Variants of a minibinder against a DtxR family repressor

The target is the iron (metal) dependent repressor, DtxR family, from Eubacteriales.

Target sequence: MDKSNDFFTLKGYARMEKSQITSAMEDYLEMIYRMHQEKRDLRITALAEALNVKPSSASRMVTNLARQELVSFEKYGIISLTEKGASLGGYLLFRHEILHRFFCYLNHSSCELEQVEKVEHFIDSQTIWNMKLFLEKHQNEH

Starting binder sequence: SYEDLTPAEKELNREIIAVLLQMAKDIVRKMEKIPTSDERGQDLLQLAQSFKKSAKQLYATPETLREFDELIRRIKELIEENRAQ

Predicted complex (target, then binder):
Amino acid sequence: MDKSNDFFTLKGYARMEKSQITSAMEDYLEMIYRMHQEKRDLRITALAEALNVKPSSASRMVTNLARQELVSFEKYGIISLTEKGASLGGYLLFRHEILHRFFCYLNHSSCELEQVEKVEHFIDSQTIWNMKLFLEKHQNEH
Amino acid sequence: SYEDLTPAEKELNREIIAVLLQMAKDIVRKMEKIPTSDERGQDLLQLAQSFKKSAKQLYATPETLREFDELIRRIKELIEENRAQ
Repeated sequence: MDKSNDFFTLKGYARMEKSQITSAMEDYLEMIYRMHQEKRDLRITALAEALNVKPSSASRMVTNLARQELVSFEKYGIISLTEKGASLGGYLLFRHEILHRFFCYLNHSSCELEQVEKVEHFIDSQTIWNMKLFLEKHQNEH
Repeated sequence: SYEDLTPAEKELNREIIAVLLQMAKDIVRKMEKIPTSDERGQDLLQLAQSFKKSAKQLYATPETLREFDELIRRIKELIEENRAQ
């Protein structure tokens, strides 16, 4: 049992309960977190390309995330995650994965991304945690 | 059929149904607090209806199915309220 992973998820879980950010901000923060985990340079243009949006839209949204102290601007337009942003971003990725595993389990399928993307912004973190516990109990080799 | 389920299978069904019901409740709760586009509202409605269908296939009680119906009715109301704004 990996206690450190559970702690990181619970910290993001608590932060999600206290934070009010839009669904669009969540999508951006999740992508930024993925790009950070992949050690990619976080520039507005790269982020816009990854999300298939205009650079002006990405710039506006990153400014909103910075106002919430979830990201900061570094030299030469590089975006970095704050501790708060990394914690929340980690939770958002975890939520996406848990929902995907649950829908695949429920529907006996290997891919349910469309349903996950439609619902993920609307599911409370306690429900995600209960879903994780369910999957741990009933998914033997997955 | 329900009568052919083992006690373990019945418990598994109850656990799945509880998760589906909680997701439908979460959807309603969030839609009451966060403006939702008409397109997203329709997607969430369809998803809540699919949760009820799955619960019924897992032999959810009539009381539980009525809870789904109430939540689905509330989602429809919220969609209409958002259109009026």

All structures and all shifts in binding described here are computational predictions, and none has been checked by experiment.

The first mutant carries E15→F in binder helix 1, where E15 lies against target F134, forms a salt bridge with K137 and hydrogen bonds to H138. It ranks lower than the starting design, which is retained. The mutant cannot be placed reliably on the target; a bulky, nonpolar ring may be a poor match for this partly polar site.

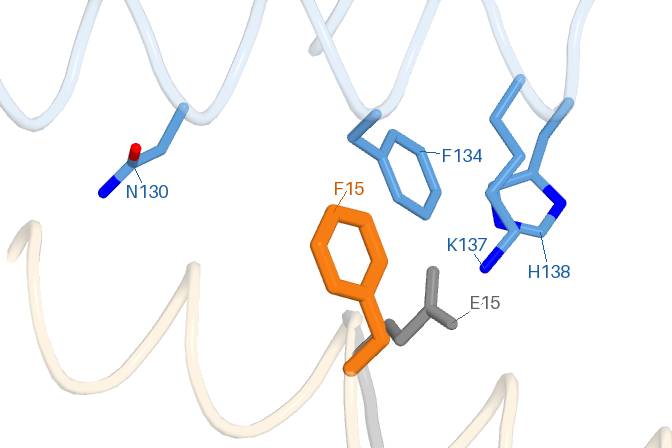
E15→F overlaid on the earlier pose, with the old side chain in gray, the new one in orange and target F134, K137 and H138 in blue. Here and below, any dashes link polar atoms that lie close in one sampled model; the text follows the consensus of the predictions, so the two can differ.

V19→I alters a helix 1 valine that touches target F102. Predicted affinity increases, and the mutant becomes the best design so far. I19 keeps F102 and also reaches target M131 and F134, while binder M23 gains contact with target F103. The extra carbon probably fills space among these hydrophobic side chains.

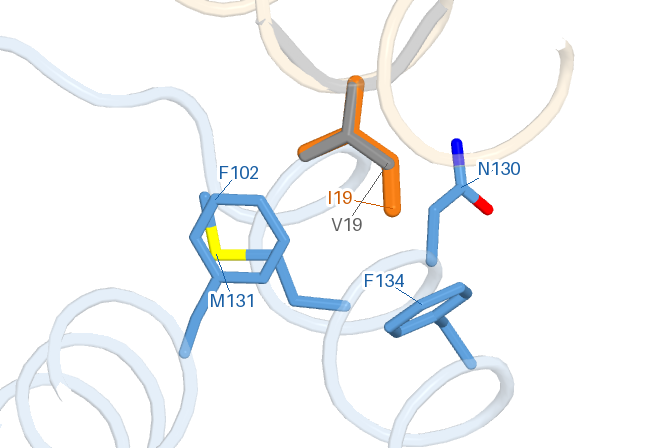
V19→I beside target F102, M131 and F134.

With I19 in place, K30→M replaces a helix 1 lysine resting on F122 in a target loop. Predicted binding is greatly reduced, so K30 stays. No dependable pose emerges to explain the drop, although methionine's similar length suggests that the loss of the polar tip matters.

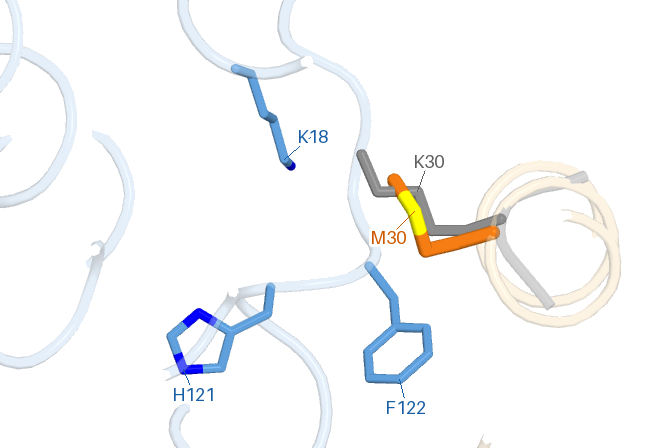
K30→M with target K18, H121 and F122.

D26→W changes a helix 1 aspartate that sits against target I123 and D124, hydrogen bonding to T127 and the D124 backbone despite the nearby negative charge of D124. The mutant ranks far lower and is set aside. Its binding geometry is uncertain, but tryptophan presumably cannot reproduce the hydrogen bonds of the compact carboxylate.

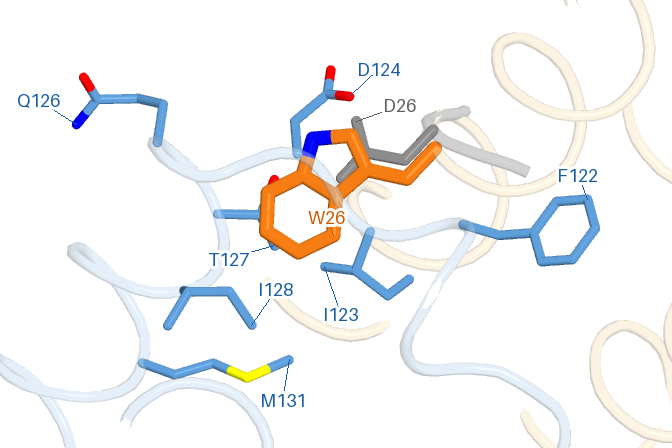
D26→W overlaid on the earlier pose, near target F122, I123, D124 and T127.

E15→H puts histidine in place of the glutamate that engages target F134, K137 and H138. Predicted binding is essentially unchanged, and E15 is kept. H15 still touches F134 but makes neither the salt bridge nor the hydrogen bond. Those bonds therefore look dispensable, and the contrast with phenylalanine suggests that some polarity is enough here.

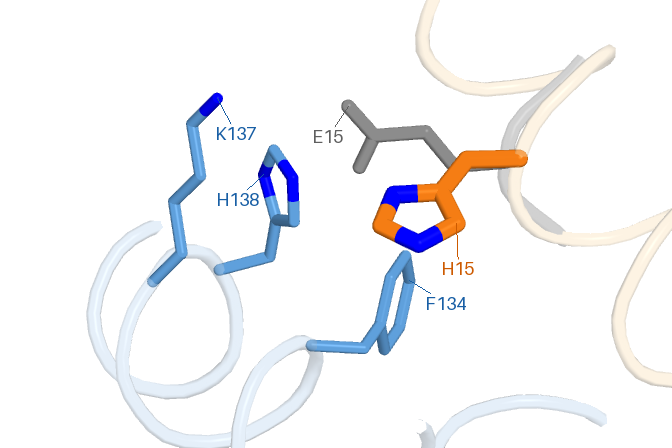
E15→H facing target F134, K137 and H138.

In D26→L, leucine replaces the aspartate bonded to target T127 and the D124 backbone. Predicted affinity decreases sharply, and the change is dropped. No trustworthy complex is obtained. Leucine is much smaller than tryptophan, so lost polar interactions seem a likelier common cause than bulk alone.

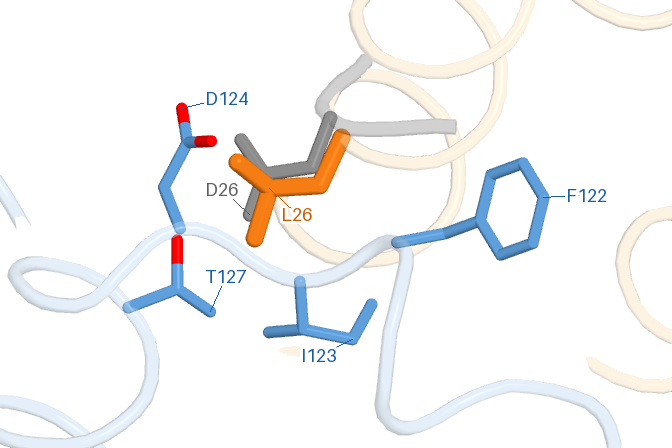
D26→L superimposed on the earlier pose, with target I123, D124 and T127.

D26→N exchanges the same aspartate, next to target I123, D124 and T127, for its neutral amide. This mutant ranks far below the best design so far, which keeps D26. Its position on the target is unresolved. Asparagine preserves the size and can still hydrogen bond, so the carboxylate itself appears to matter, perhaps as a stronger hydrogen bond acceptor.

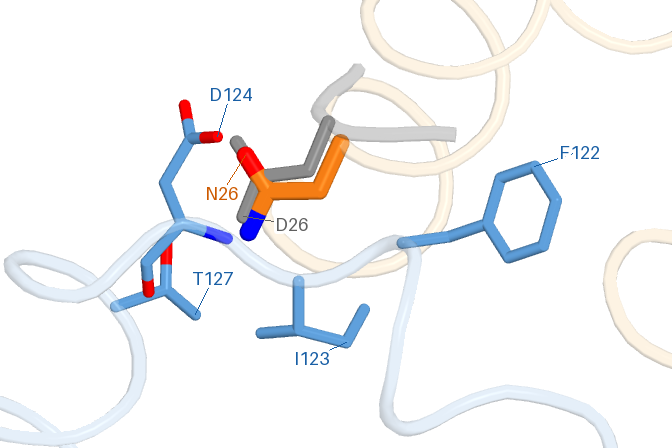
D26→N laid over the earlier pose, with target I123, D124 and T127.

R29→P substitutes a helix 1 arginine that forms a salt bridge with target D124. The ranking is about the same, and the change is not carried forward. P29 has no persistent contact with the target, while binder L47 gains one with target K118. The salt bridge seems to add little, though the contacts do not explain why proline, which usually disrupts helices, is tolerated.

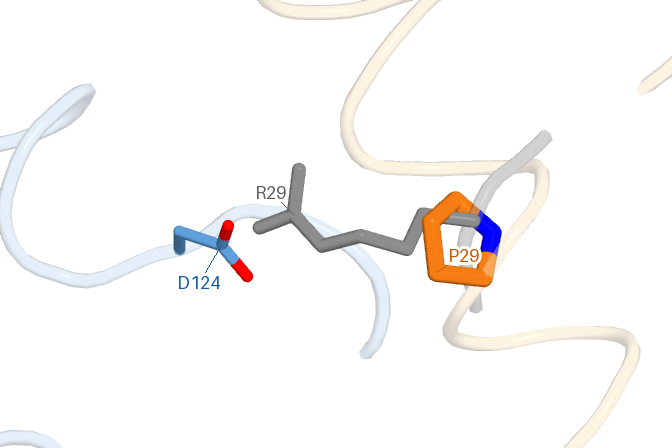
R29→P and target D124.

D26→P places proline at the helix 1 position that hydrogen bonds to target T127 and the D124 backbone. A large decrease in predicted affinity follows, and D26 remains. The mutant has no well-defined binding mode. Proline may distort the helix, but the simplest reading is that it lacks the carboxylate, as tryptophan, leucine and asparagine do.

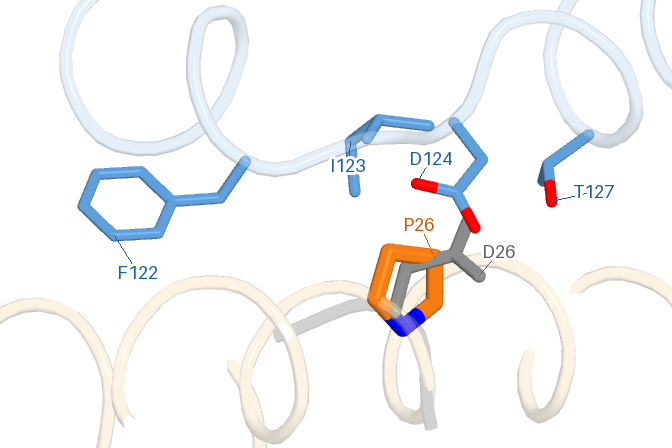
D26→P overlaid on the earlier pose, alongside target I123, D124 and T127.

I16→F enlarges a helix 1 residue that leans on target F134. Predicted binding is reduced, so I16 is retained. F16 touches target F102, Y105 and L106 as well as F134. Binder L20 gains target L106, and binder L47 trades target Q115 for F103. The ring may shift how both helices sit, giving broader contact but a poorer fit.

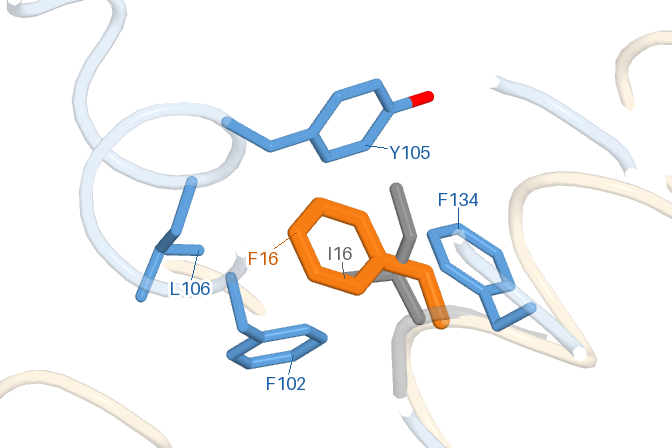
I16→F among target F102, Y105, L106 and F134.

M31→W replaces a helix 1 methionine in contact with target F122. The mutant ranks lower and is discarded. W31 finds no stable partner on the target, and binder L20 loses target F102. The large, rigid indole probably cannot settle where flexible methionine does, and this may disturb the interface further along the helix.

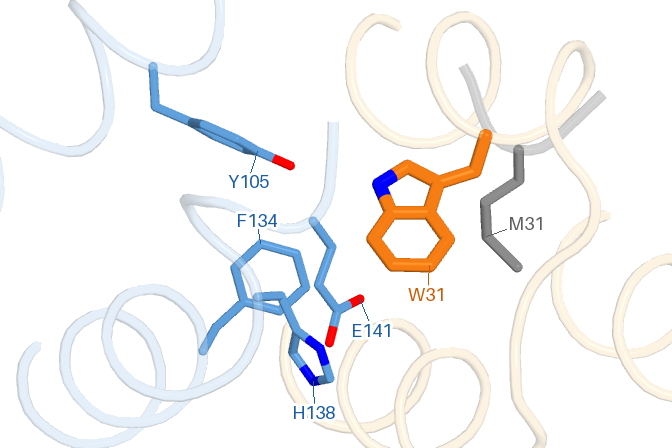
M31→W with the earlier binder laid onto the new pose, showing target Y105, F134, H138 and E141.

D43→K reverses the charge of a helix 2 residue that lies against target K118 and forms a salt bridge with it. Predicted binding is greatly improved, and this mutant, carrying I19 and K43, becomes the best design so far. K43 still touches K118, without the salt bridge. Exchanging an opposite charge for a like one would normally be unfavorable, so the local contacts do not explain the gain. Longer-range attraction to acidic target residues is one possibility.

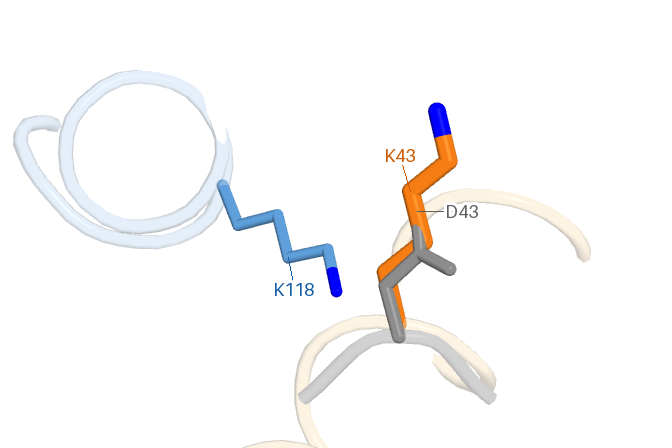
D43→K next to target K118.

On this background, K30→S shortens the helix 1 lysine that meets target F122. Predicted affinity holds roughly level, and K30 is kept. S30 maintains the contact and adds a hydrogen bond to the F122 backbone. Taken with the methionine result, obtained before K43 was introduced, this suggests that polarity matters more than length here.

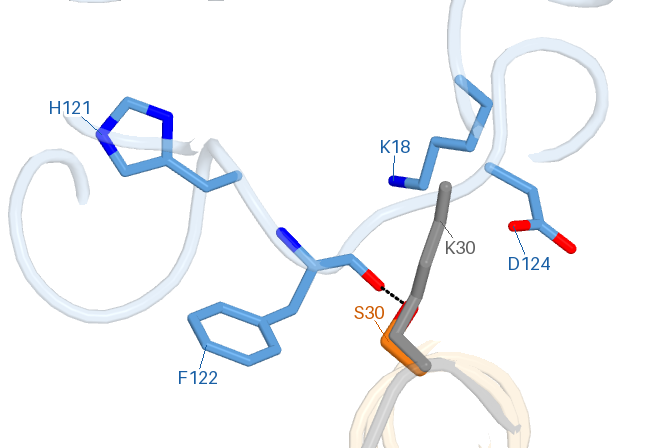
K30→S with target K18, H121, F122 and D124.

K43→M swaps the helix 2 lysine alongside target K118 for an uncharged chain of similar length. The mutant ranks far lower, leaving K43 in place. M43 still touches K118, but binder L44 loses target V119. Aspartate, lysine and methionine all reach K118, so the advantage of lysine plausibly comes from its positive charge.

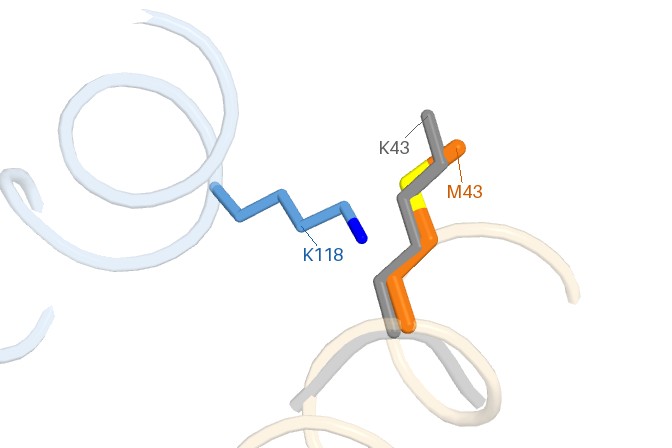
K43→M beside target K118.

R40→Q changes a helix 2 arginine that contacts target F122. Predicted binding is about the same, and R40 stays. Q40 keeps that contact, and binder T36 now meets F122 too. Covering the aromatic ring apparently does not require a charge at position 40.

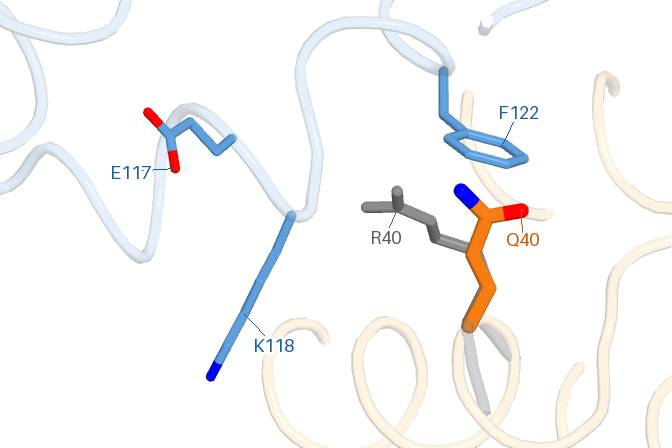
R40→Q near target E117, K118 and F122.

L44→I moves the branch point of a helix 2 side chain nestled against target V119 and F122. The mutant ranks about level with the best design so far and is not adopted. I44 touches the same residues, suggesting that this hydrophobic patch accepts either shape.

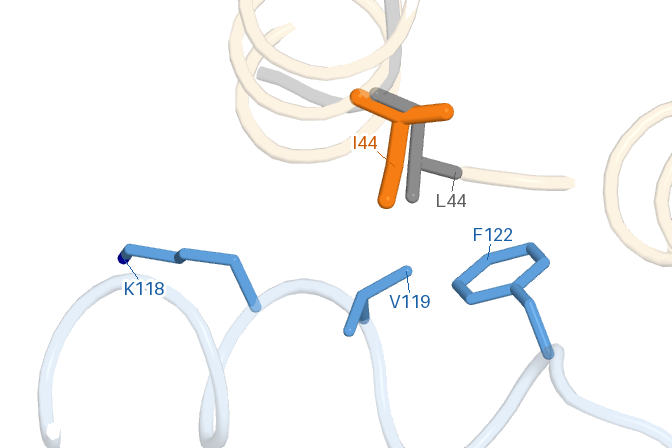
L44→I with target K118, V119 and F122.

The best design overall is V19→I/D43→K, which ranks far higher than the start and has a confidently predicted interface.

Final binder sequence: SYEDLTPAEKELNREIIAILLQMAKDIVRKMEKIPTSDERGQKLLQLAQSFKKSAKQLYATPETLREFDELIRRIKELIEENRAQ

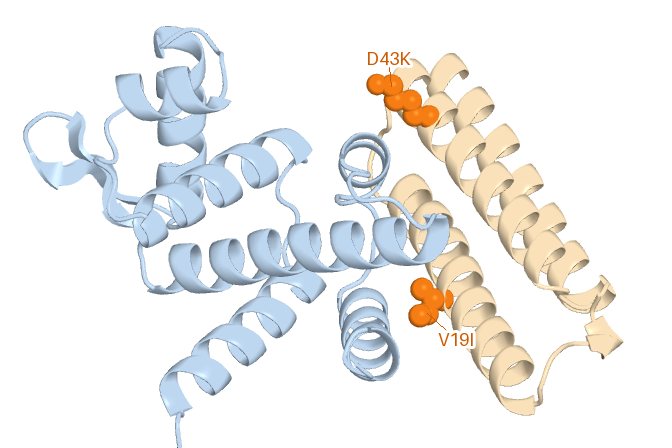
The whole final complex, with the target in pale blue, the binder in pale orange and the side chains of V19→I/D43→K as orange spheres.

The predictions favor a hydrophobic face spread over two binder helices. On helix 1, L12, I16, I19, L20 and M23 cover the target surface around F102, F103, M131 and F134, with isoleucine preferred to valine at 19. Binder I27 and M31, together with L44 and L47 on helix 2, cover target V119 and F122, while binder F51 meets target F103. Among the binder's polar positions, the strongest preferences are for aspartate at 26, bonded to target T127 and the D124 backbone, and lysine at 43, beside target K118. Binder positions 15 and 30 appear to need polarity, accepting glutamate or histidine and lysine or serine, respectively. Proline at 29, glutamine at 40 and isoleucine at 44 are each tolerated without clear benefit. The predictions disfavor phenylalanine at 15 or 16, tryptophan at 31, methionine at 30, methionine or aspartate at 43, and every replacement tried for D26, including asparagine.